Interviewer: Two sequences to begin with. The target is an anti-sigma factor antagonist from Geobacteraceae, possibly a single domain of it: MKIETLTERGALVVVVTGRLDAVTAPAYVERLREELAGGARRLVMDCSGLEYVSSAGLRAILLVSKDLTRIGGTEVYCGLQQQAMEIFKMSGFASIIQIHDTRDAALQSLSQAPPDFSQKQETG
The starting binder is a nanobody, numbered here simply along the chain and not by an antibody scheme: QVQLQESGGGLVQPGGSLRLSCAASGTIVSDTLMGWYRQAPGKERELVASINDFGGTYYAESVEGRFTISRDNVKNTLYLQMNSLKPEDTAMYYCRDILTDSWGQGTQVTVSS

Predicted starting complex, target first:
Amino acid sequence: MKIETLTERGALVVVVTGRLDAVTAPAYVERLREELAGGARRLVMDCSGLEYVSSAGLRAILLVSKDLTRIGGTEVYCGLQQQAMEIFKMSGFASIIQIHDTRDAALQSLSQAPPDFSQKQETG
Amino acid sequence: QVQLQESGGGLVQPGGSLRLSCAASGTIVSDTLMGWYRQAPGKERELVASINDFGGTYYAESVEGRFTISRDNVKNTLYLQMNSLKPEDTAMYYCRDILTDSWGQGTQVTVSS
């Protein structure tokens, strides 16, 4: 598994490539937590290279999403392949996040959202 | 270490309602991915509904609009409200902590005219 990051339009674009499973999940959590500690709050999760998500991988995704929500951040997903999309749907995660076909659409969706530094943390 | 105990099954007429409960220990139902599964005789176990730690839900097509998954975080209990029950809903229903692959013992639901 490879994680690459870049900043675009005020968002951190996180490019995940390969497999997210019990072996790679700890590195995923560590890397994303470092980015959050460094101040990242608006994330585009580019999953176009994410080929597989296990139960342990899903736990890692949910954990990071919970961390981000707790600090008032936002995330959107793009480029989900069929297996990852099915996992997101069956876990109910797809019902609470925005999923876009492309990185550009994901970035555009964040630039249209109002800045959230005064909203309550409970608005899900 | 995770223990899940289902209750609330029984015999009900078509069109009736039941609420299943799953009391949990060794896990916190609001911090994991919880699900209800069912297994009819001669069939494989199937996911009926799930709820994640954000409150996001999934329903199988066969139960959508009739079943509602929920939880009570104070009681650490998962629920399945089953309305408009049909004979084809007859099955053993299981609670599962999906992320730890932990199962309850099951509770029987029988819908009979």
Where on the target does it sit?

Designer: On a patch built mostly from helices. One stretch of the target supplies Ser55, Leu58, Arg59, Leu62, Ser65 and Lys66; the other runs from Lys89 through Met90, Ser91, Gly92 and Phe93 to Ser95 and Ile96. So there is a greasy centre, positive charge at Arg59, Lys66 and Lys89, and exposed backbone around Met90 to Gly92.

Interviewer: And how does the starting binder meet it?

Designer: CDR2 does most of the work. The binder's Phe54 lies against Leu62, Ser65, Lys66, Phe93 and Ile96. Tyr58 covers Lys89 and Met90, while the side chains of Ser50 and Asn52 hydrogen-bond to target backbone, Ser50 at Met90 and Asn52 at Ser91 and Gly92. In CDR1, Asp31 forms a salt bridge with Lys66 and Leu33 rests on Ser91. Leu47, from the framework, sits on Met90, and Leu99 in CDR3 on Arg59.

Interviewer: How solid is all this?

Designer: Every structure and every verdict here is computed: a structure prediction model judged how well each interface holds together, and no laboratory tested any of it. Each round is compared with the best design so far, the baseline.

Interviewer: The first round has two changes, glycine in place of Ser50 in CDR2 and isoleucine in place of Thr100 in CDR3. What happens?

Designer: The double variant is expected to be a much weaker binder, so the baseline stays. Ser50 hydrogen-bonds to the backbone of Met90, and glycine has no side chain to do that. Thr100 has no steady partner on the target. The model cannot place the variant with confidence, so there are no new contacts to read. The lost hydrogen bond is a plausible cause, but the two changes are not separated.

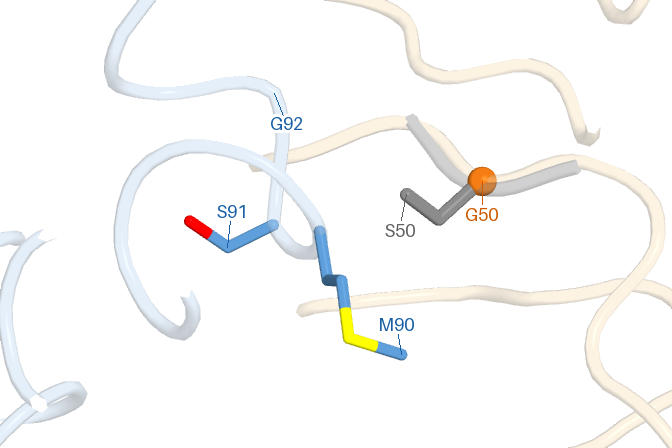
Glycine in place of Ser50, laid onto the earlier design's pose, with the old side chain in gray, the new residue in orange and the target's Met90, Ser91 and Gly92 in blue. Throughout, dashed lines are the polar contacts of just the one model drawn; the text counts only contacts that most of the models share.

Interviewer: Next, phenylalanine in place of Tyr58, which removes only a hydroxyl group.

Designer: A much weaker binder is expected, and the change is dropped. Tyr58 lies on the target's Lys89 and Met90; with phenylalanine the model finds no placement it trusts. The contacts don't explain why, since none of those listed for Tyr58 depends on its hydroxyl.

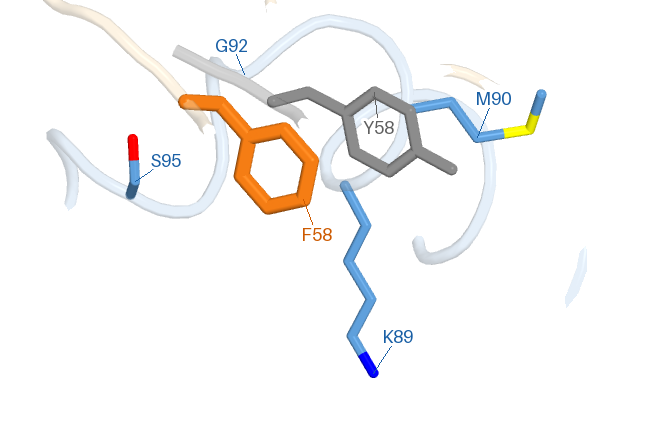
Phenylalanine in place of Tyr58, with the target's Lys89, Met90, Gly92 and Ser95.

Interviewer: Back to position 100 in CDR3, now with glutamate in place of Thr100.

Designer: This one is expected to be a stronger binder, and it becomes the new baseline. Thr100 had no lasting contact, whereas Glu100 forms a salt bridge with the target's Arg59. Opposite charges meeting at a spot that was idle is the likely reason.

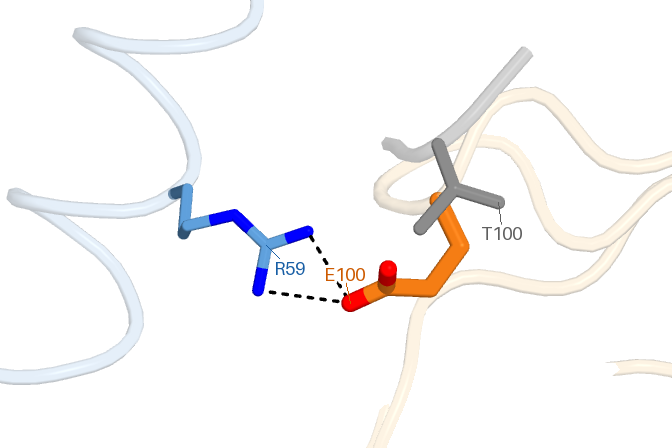
Glutamate in place of Thr100, with the target's Arg59.

Interviewer: With Glu100 in place, the next round puts phenylalanine in place of Asn52 in CDR2.

Designer: It is expected to be a weaker binder, so Asn52 stays. Asn52 hydrogen-bonds to the backbone of Ser91 and Gly92. Phe52 gives that up and leans on Leu62, Phe93 and Ile96 instead, and the whole pose shifts. Ser50 now bonds to the backbone of Ser91 instead of Met90, Leu47 moves from Met90 to Ser91, Tyr37 picks up a bond to the backbone of Met90, and Phe54 loses Leu62. Probably the bulky ring gains grease at the cost of a good polar fit.

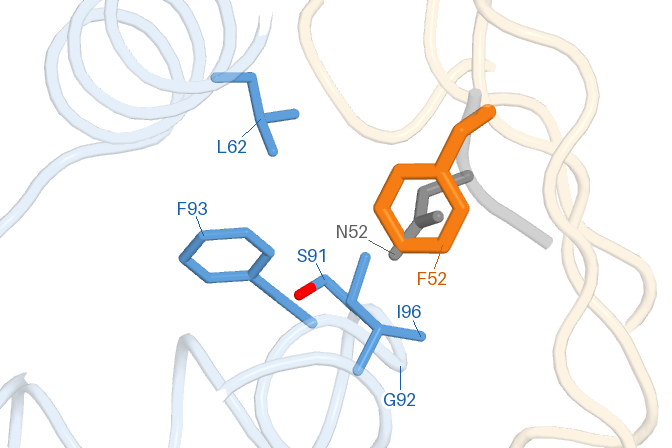
Phenylalanine in place of Asn52, with the target's Leu62, Ser91, Gly92, Phe93 and Ile96.

Interviewer: Now CDR1: asparagine in place of Asp31, much the same shape without the charge.

Designer: No real difference is expected in binding, and the baseline keeps Asp31. The salt bridge to the target's Lys66 becomes a hydrogen bond to the same residue. Keeping a polar partner for the lysine seems to be enough here.

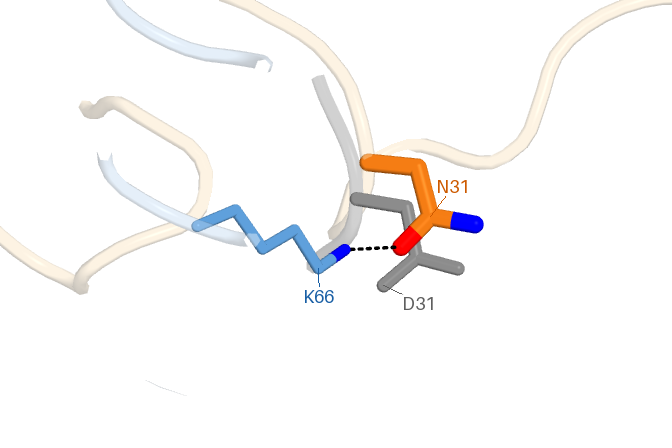
Asparagine in place of Asp31, with the target's Lys66.

Interviewer: Then the large residue at the centre: leucine in place of Phe54.

Designer: The variant is expected to be a much stronger binder, and Leu54 enters the baseline. On paper it touches less, because Phe54 reached Leu62, Ser65, Lys66, Phe93 and Ile96 and Leu54 keeps only the last three. Meanwhile the backbone of Thr57 gains a hydrogen bond to Ser95. A smaller greasy side chain may let the loop settle closer, though the contacts only partly account for so large a gain.

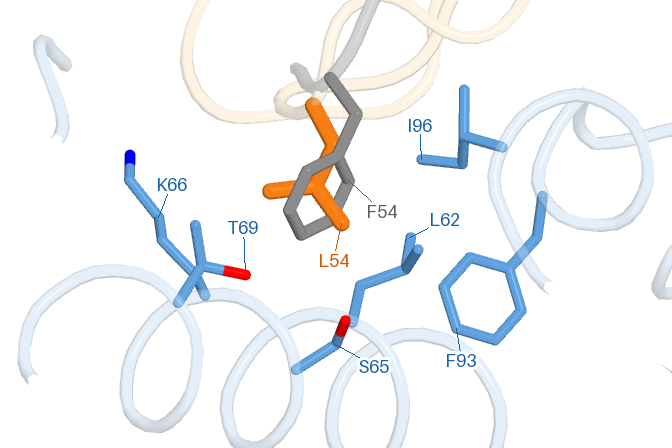
Leucine in place of Phe54, with the target's Leu62, Ser65, Lys66, Thr69, Phe93 and Ile96.

Interviewer: Two changes in the next round: asparagine in place of Asp31 again, and histidine in place of Gly56 in CDR2.

Designer: Together they are expected to make a much weaker binder, and neither is kept. Asp31 holds its salt bridge to Lys66, and Gly56 only grazes Ser91, Gly92, Ser95 and Ile96. The variant gets no trustworthy placement. Asparagine at 31 made no difference on an earlier baseline, so suspicion falls on the histidine, whose bulk may not fit so close to the target. This round alone cannot prove it.

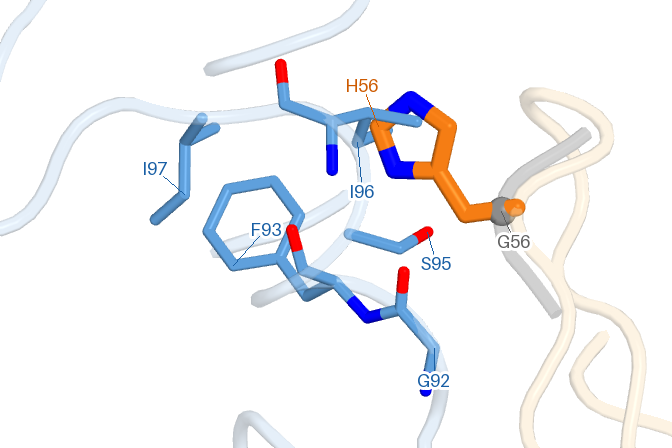
Histidine in place of Gly56, laid onto the earlier design's pose, with the target's Gly92, Phe93, Ser95, Ile96 and Ile97.

Interviewer: Over to CDR3, with valine in place of Leu99.

Designer: Much weaker binding is expected, so Leu99 remains. In the current baseline it lies across Ser55, Leu58 and Arg59 of the target; Val99 touches only Arg59. The shorter side chain probably cannot reach the rest.

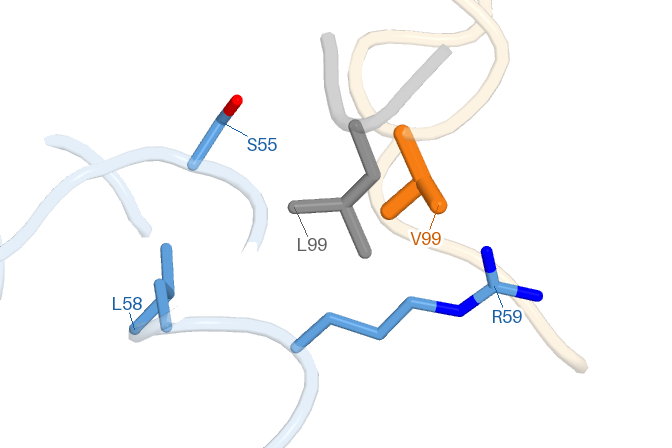
Valine in place of Leu99, with the target's Ser55, Leu58 and Arg59.

Interviewer: Position 56 comes up by itself this time, with arginine in place of Gly56.

Designer: Again the prediction is a much weaker binder, and the glycine stays. Gly56 lies lightly against Ser91, Gly92, Ser95 and Ile96, and with arginine there the model cannot settle on a pose. As this is a single change, the loss belongs to it. A long side chain where there was none is the likely problem.

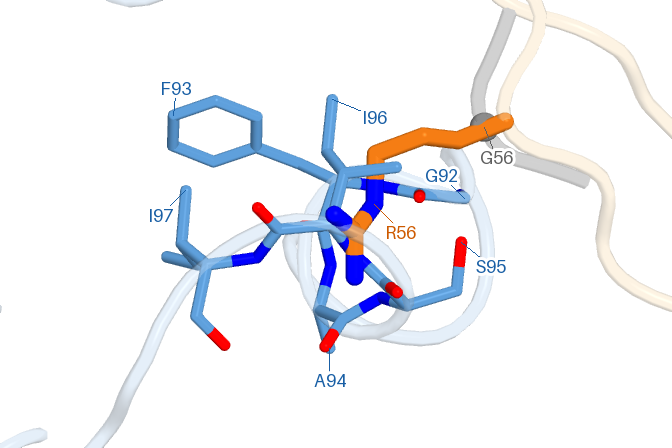
Arginine in place of Gly56, laid onto the earlier design's pose, with the target's Gly92, Phe93, Ala94, Ser95, Ile96 and Ile97.

Interviewer: Both CDR1 contacts change next: serine in place of Asp31 and methionine in place of Leu33.

Designer: The pair is expected to be a much weaker binder, and the baseline is unchanged. Asp31 loses its salt bridge, and Ser31 just brushes Lys66. Met33 keeps Ser91 and even adds Leu58. Losing the polar hold on Lys66 may matter, since asparagine kept one and cost nothing earlier, but the two changes cannot be told apart.

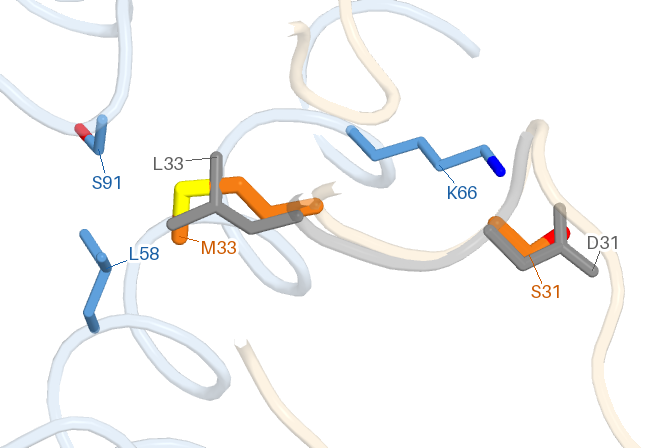
Methionine in place of Leu33 and serine in place of Asp31, with the target's Leu58, Lys66 and Ser91.

Interviewer: Another pair: isoleucine in place of Thr57 in CDR2, and phenylalanine in place of Leu99 in CDR3.

Designer: Here a stronger binder is expected, and both changes join the baseline. Phe99 keeps Leu99's contacts with Ser55, Leu58 and Arg59 and adds Leu62, which Leu54 now touches as well. Ile57 still makes the backbone hydrogen bond to Ser95, as Thr57 did. The larger greasy ring at 99 is a reasonable explanation, but the isoleucine was never tried alone, so the credit stays shared.

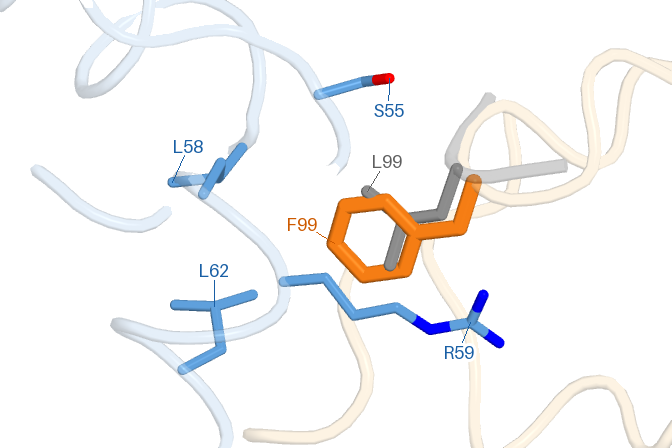
Phenylalanine in place of Leu99, with the target's Ser55, Leu58, Arg59 and Leu62.

Interviewer: On that new baseline, alanine in place of Leu54 and threonine in place of Glu100.

Designer: A weaker binder is expected, and both changes are dropped. Leu54 lies on Leu62, Lys66, Phe93 and Ile96, while Ala54 only skims Ile96. Thr100 also gives up the salt bridge with Arg59. Either loss could hurt, and the round does not say how much each contributes.

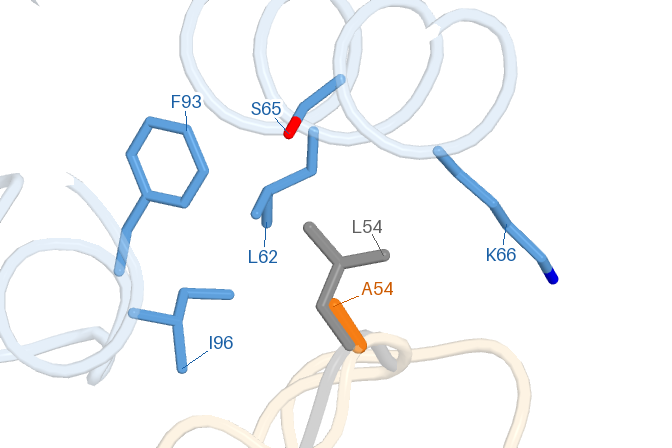
Alanine in place of Leu54, with the target's Leu62, Ser65, Lys66, Phe93 and Ile96.

Interviewer: Position 58 returns, with glutamate in place of Tyr58.

Designer: The expectation is a much weaker binder, so Tyr58 stays. It covers Lys89 and Met90, and with glutamate the model reaches no reliable pose. Glutamate might have been drawn to the lysine, but it has no ring and brings a charge beside greasy Met90, which is probably the worse bargain.

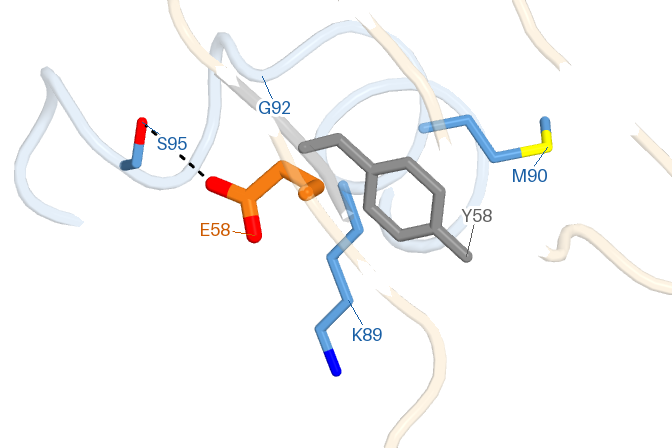
Glutamate in place of Tyr58, with the target's Lys89, Met90, Gly92 and Ser95.

Interviewer: Two tyrosines at once now, in place of Asp53 and in place of Gly56.

Designer: Much weaker binding is expected, and the baseline stands. Asp53 lightly touches Leu62 and Lys66, and Gly56 grazes Ser91, Gly92, Ser95 and Ile96. The double variant has no dependable placement. Bulk at 56 is a likely culprit, given that arginine alone failed there in the predictions, but Tyr53 cannot be cleared.

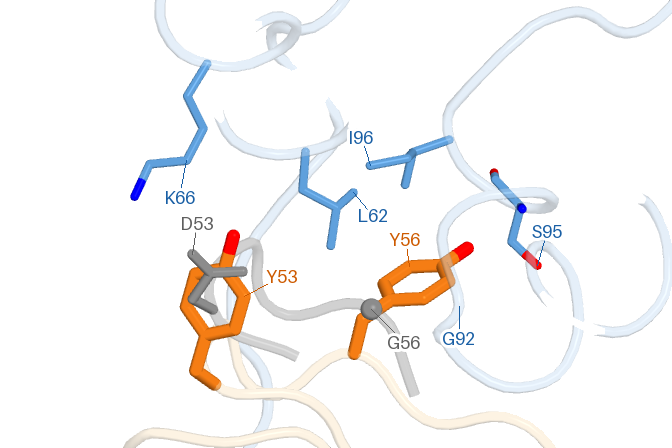
Tyrosine in place of Gly56 and of Asp53, with the target's Leu62, Lys66, Gly92, Ser95 and Ile96.

Interviewer: A subtler change at the centre: valine in place of Leu54.

Designer: It is expected to be a weaker binder, so Leu54 stays. Val54 still meets Lys66, Phe93 and Ile96 but loses Leu62, and Phe99 lets go of Ser55. Valine is probably a little too short to fill the space.

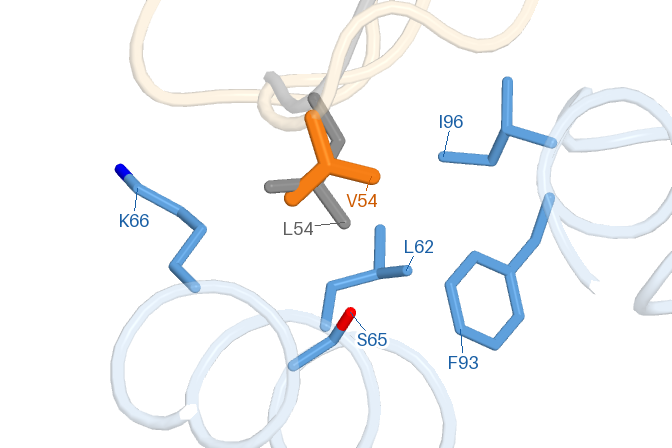
Valine in place of Leu54, with the target's Leu62, Ser65, Lys66, Phe93 and Ile96.

Interviewer: Phenylalanine in place of Tyr58 is tried again, on the present baseline.

Designer: This time binding is expected to be about the same, and the baseline keeps Tyr58. Phe58 covers Lys89 and Met90 just as the tyrosine does, so the ring appears to do the work. Why the same change looked so costly on the starting design is not something the contacts reveal.

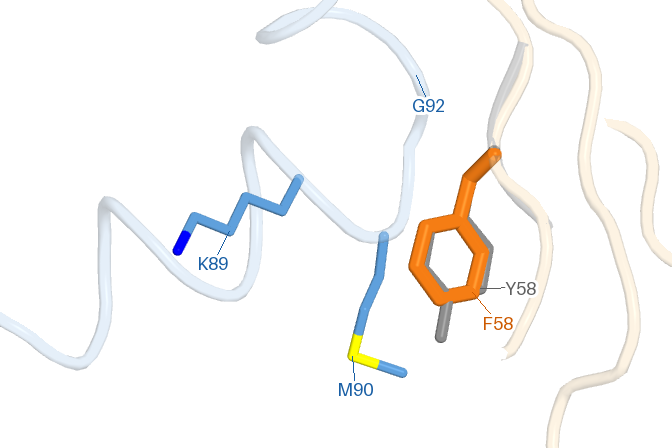
Phenylalanine in place of Tyr58, with the target's Lys89, Met90 and Gly92.

Interviewer: Next come tyrosine in place of Leu54 and glycine in place of Ile57.

Designer: Together they are expected to give a much weaker binder, and neither is kept. Leu54 fills the space by Leu62, Lys66, Phe93 and Ile96, and Ile57 makes its backbone hydrogen bond to Ser95. The variant has no confident placement. A large, partly polar ring at 54 may fit badly, but the glycine could equally be at fault.

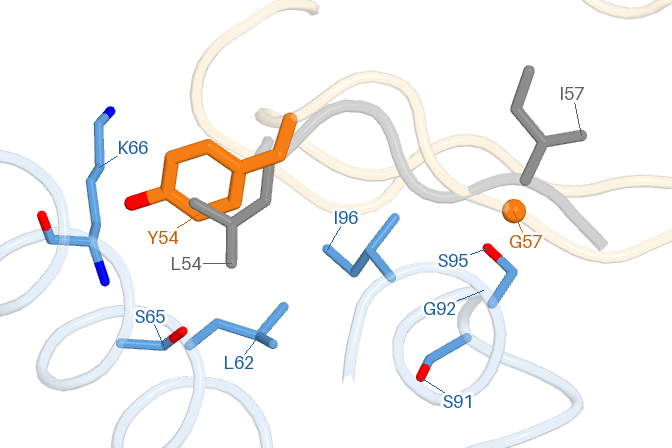
Tyrosine in place of Leu54 and glycine in place of Ile57, laid onto the earlier design's pose, with the target's Leu62, Ser65, Lys66, Ser91, Gly92, Ser95 and Ile96.

Interviewer: Position 52 gets another ring, tyrosine in place of Asn52.

Designer: A much weaker binder is expected, and Asn52 stays. In this baseline it touches Leu62 and hydrogen-bonds to the backbone of Ser91. Tyr52 spreads over Leu58, Leu62 and Ser91, but that hydrogen bond goes, the pose shifts, and Leu54 loses Lys66, Phe93 and Ile96. The ring is probably too big and pushes the better-placed leucine away.

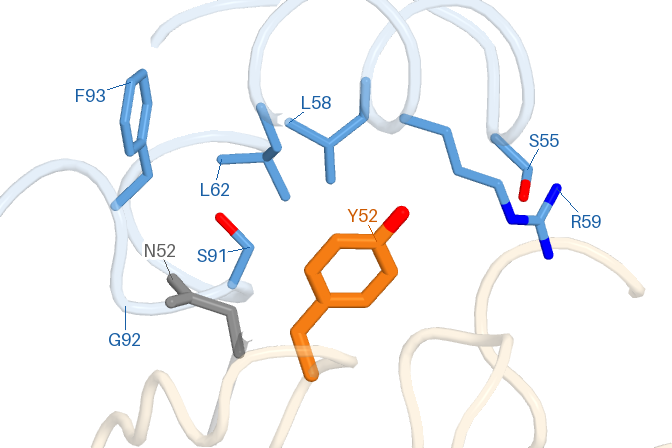
Tyrosine in place of Asn52, with the target's Ser55, Leu58, Arg59, Leu62, Ser91, Gly92 and Phe93.

Interviewer: And methionine in place of Leu54?

Designer: Binding is expected to be practically unchanged, so the baseline keeps leucine. Met54 holds Lys66 and Ile96 and gains Ser65, but loses Leu62 and Phe93. Nearby, Asp53 now packs against Lys66 and forms a salt bridge with it. Those gains may offset the losses.

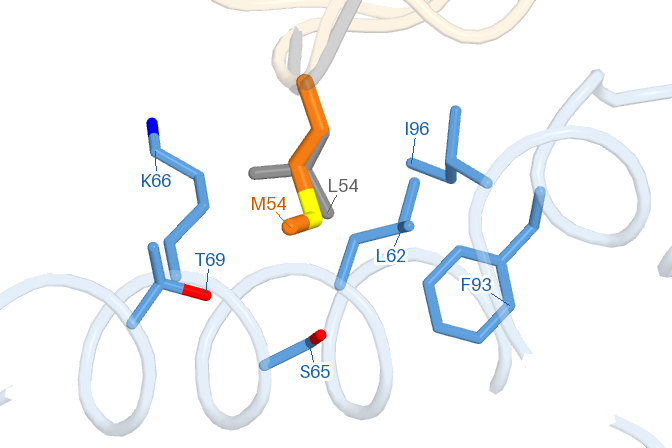
Methionine in place of Leu54, with the target's Leu62, Ser65, Lys66, Thr69, Phe93 and Ile96.

Interviewer: That closes the rounds. Which design stands at the end?

Designer: The one carrying Leu54, Ile57, Phe99 and Glu100. It is expected to be a much stronger binder than the starting nanobody, and its modelled interface is a confident one, though whether it truly binds is unknown. Its sequence: QVQLQESGGGLVQPGGSLRLSCAASGTIVSDTLMGWYRQAPGKERELVASINDLGGIYYAESVEGRFTISRDNVKNTLYLQMNSLKPEDTAMYYCRDIFEDSWGQGTQVTVSS

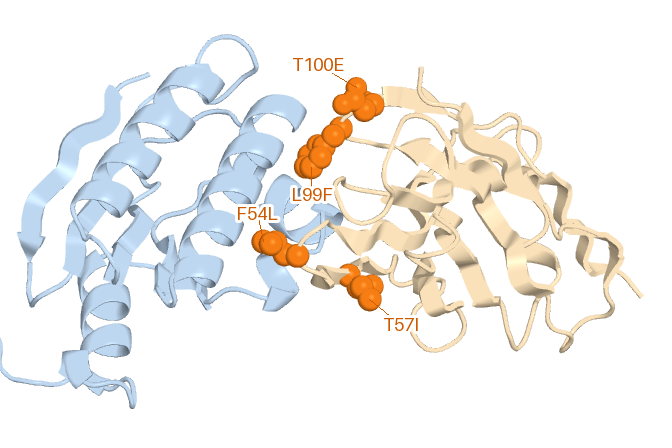
The whole final complex, with the target in pale blue, the binder in pale orange and the side chains that differ from the start as orange spheres.

Interviewer: So what does this target want from a binder?

Designer: At its centre, by Leu62, Lys66, Phe93 and Ile96, the predictions favor a mid-sized, flexible greasy side chain at binder position 54. Leucine and methionine come out level, while valine falls short and phenylalanine does clearly worse than leucine. Alanine and tyrosine also did poorly, each alongside another change.

Beside it, position 99 wants greasy reach over Ser55, Leu58 and Arg59. Valine is too short; phenylalanine looks best, with the caveat that it arrived together with Ile57. At position 100, a negative charge to meet Arg59 is favored, and glutamate earned that by itself.

Interviewer: And around Met90 to Ser95?

Designer: Position 58 calls for an aromatic ring over Lys89 and Met90, not a charge. Tyrosine is the safer choice, since phenylalanine matched it only on the later baseline. Position 52 favors a compact polar residue: asparagine reaches the backbone at Ser91, and both rings tried there displaced the pose. Ser50 bonds to the backbone of Met90 and is worth keeping, though its loss was only tested together with another change. Leu33 on Ser91 and Leu47 on Met90 complete this side; neither was tested by itself.

Interviewer: What should a designer avoid?

Designer: Above all, a side chain at position 56. Arginine there was predicted to be ruinous unaided, and histidine and tyrosine did just as badly in company. Position 31 is more forgiving: aspartate and asparagine were level when compared, and its link to Lys66 is not among the final design's main contacts. The broader lesson the predictions favor is fit over bulk: fill the greasy centre without overfilling it, pair Arg59 with a negative charge, and leave the small and polar residues of CDR2 room to sit close to the target's backbone.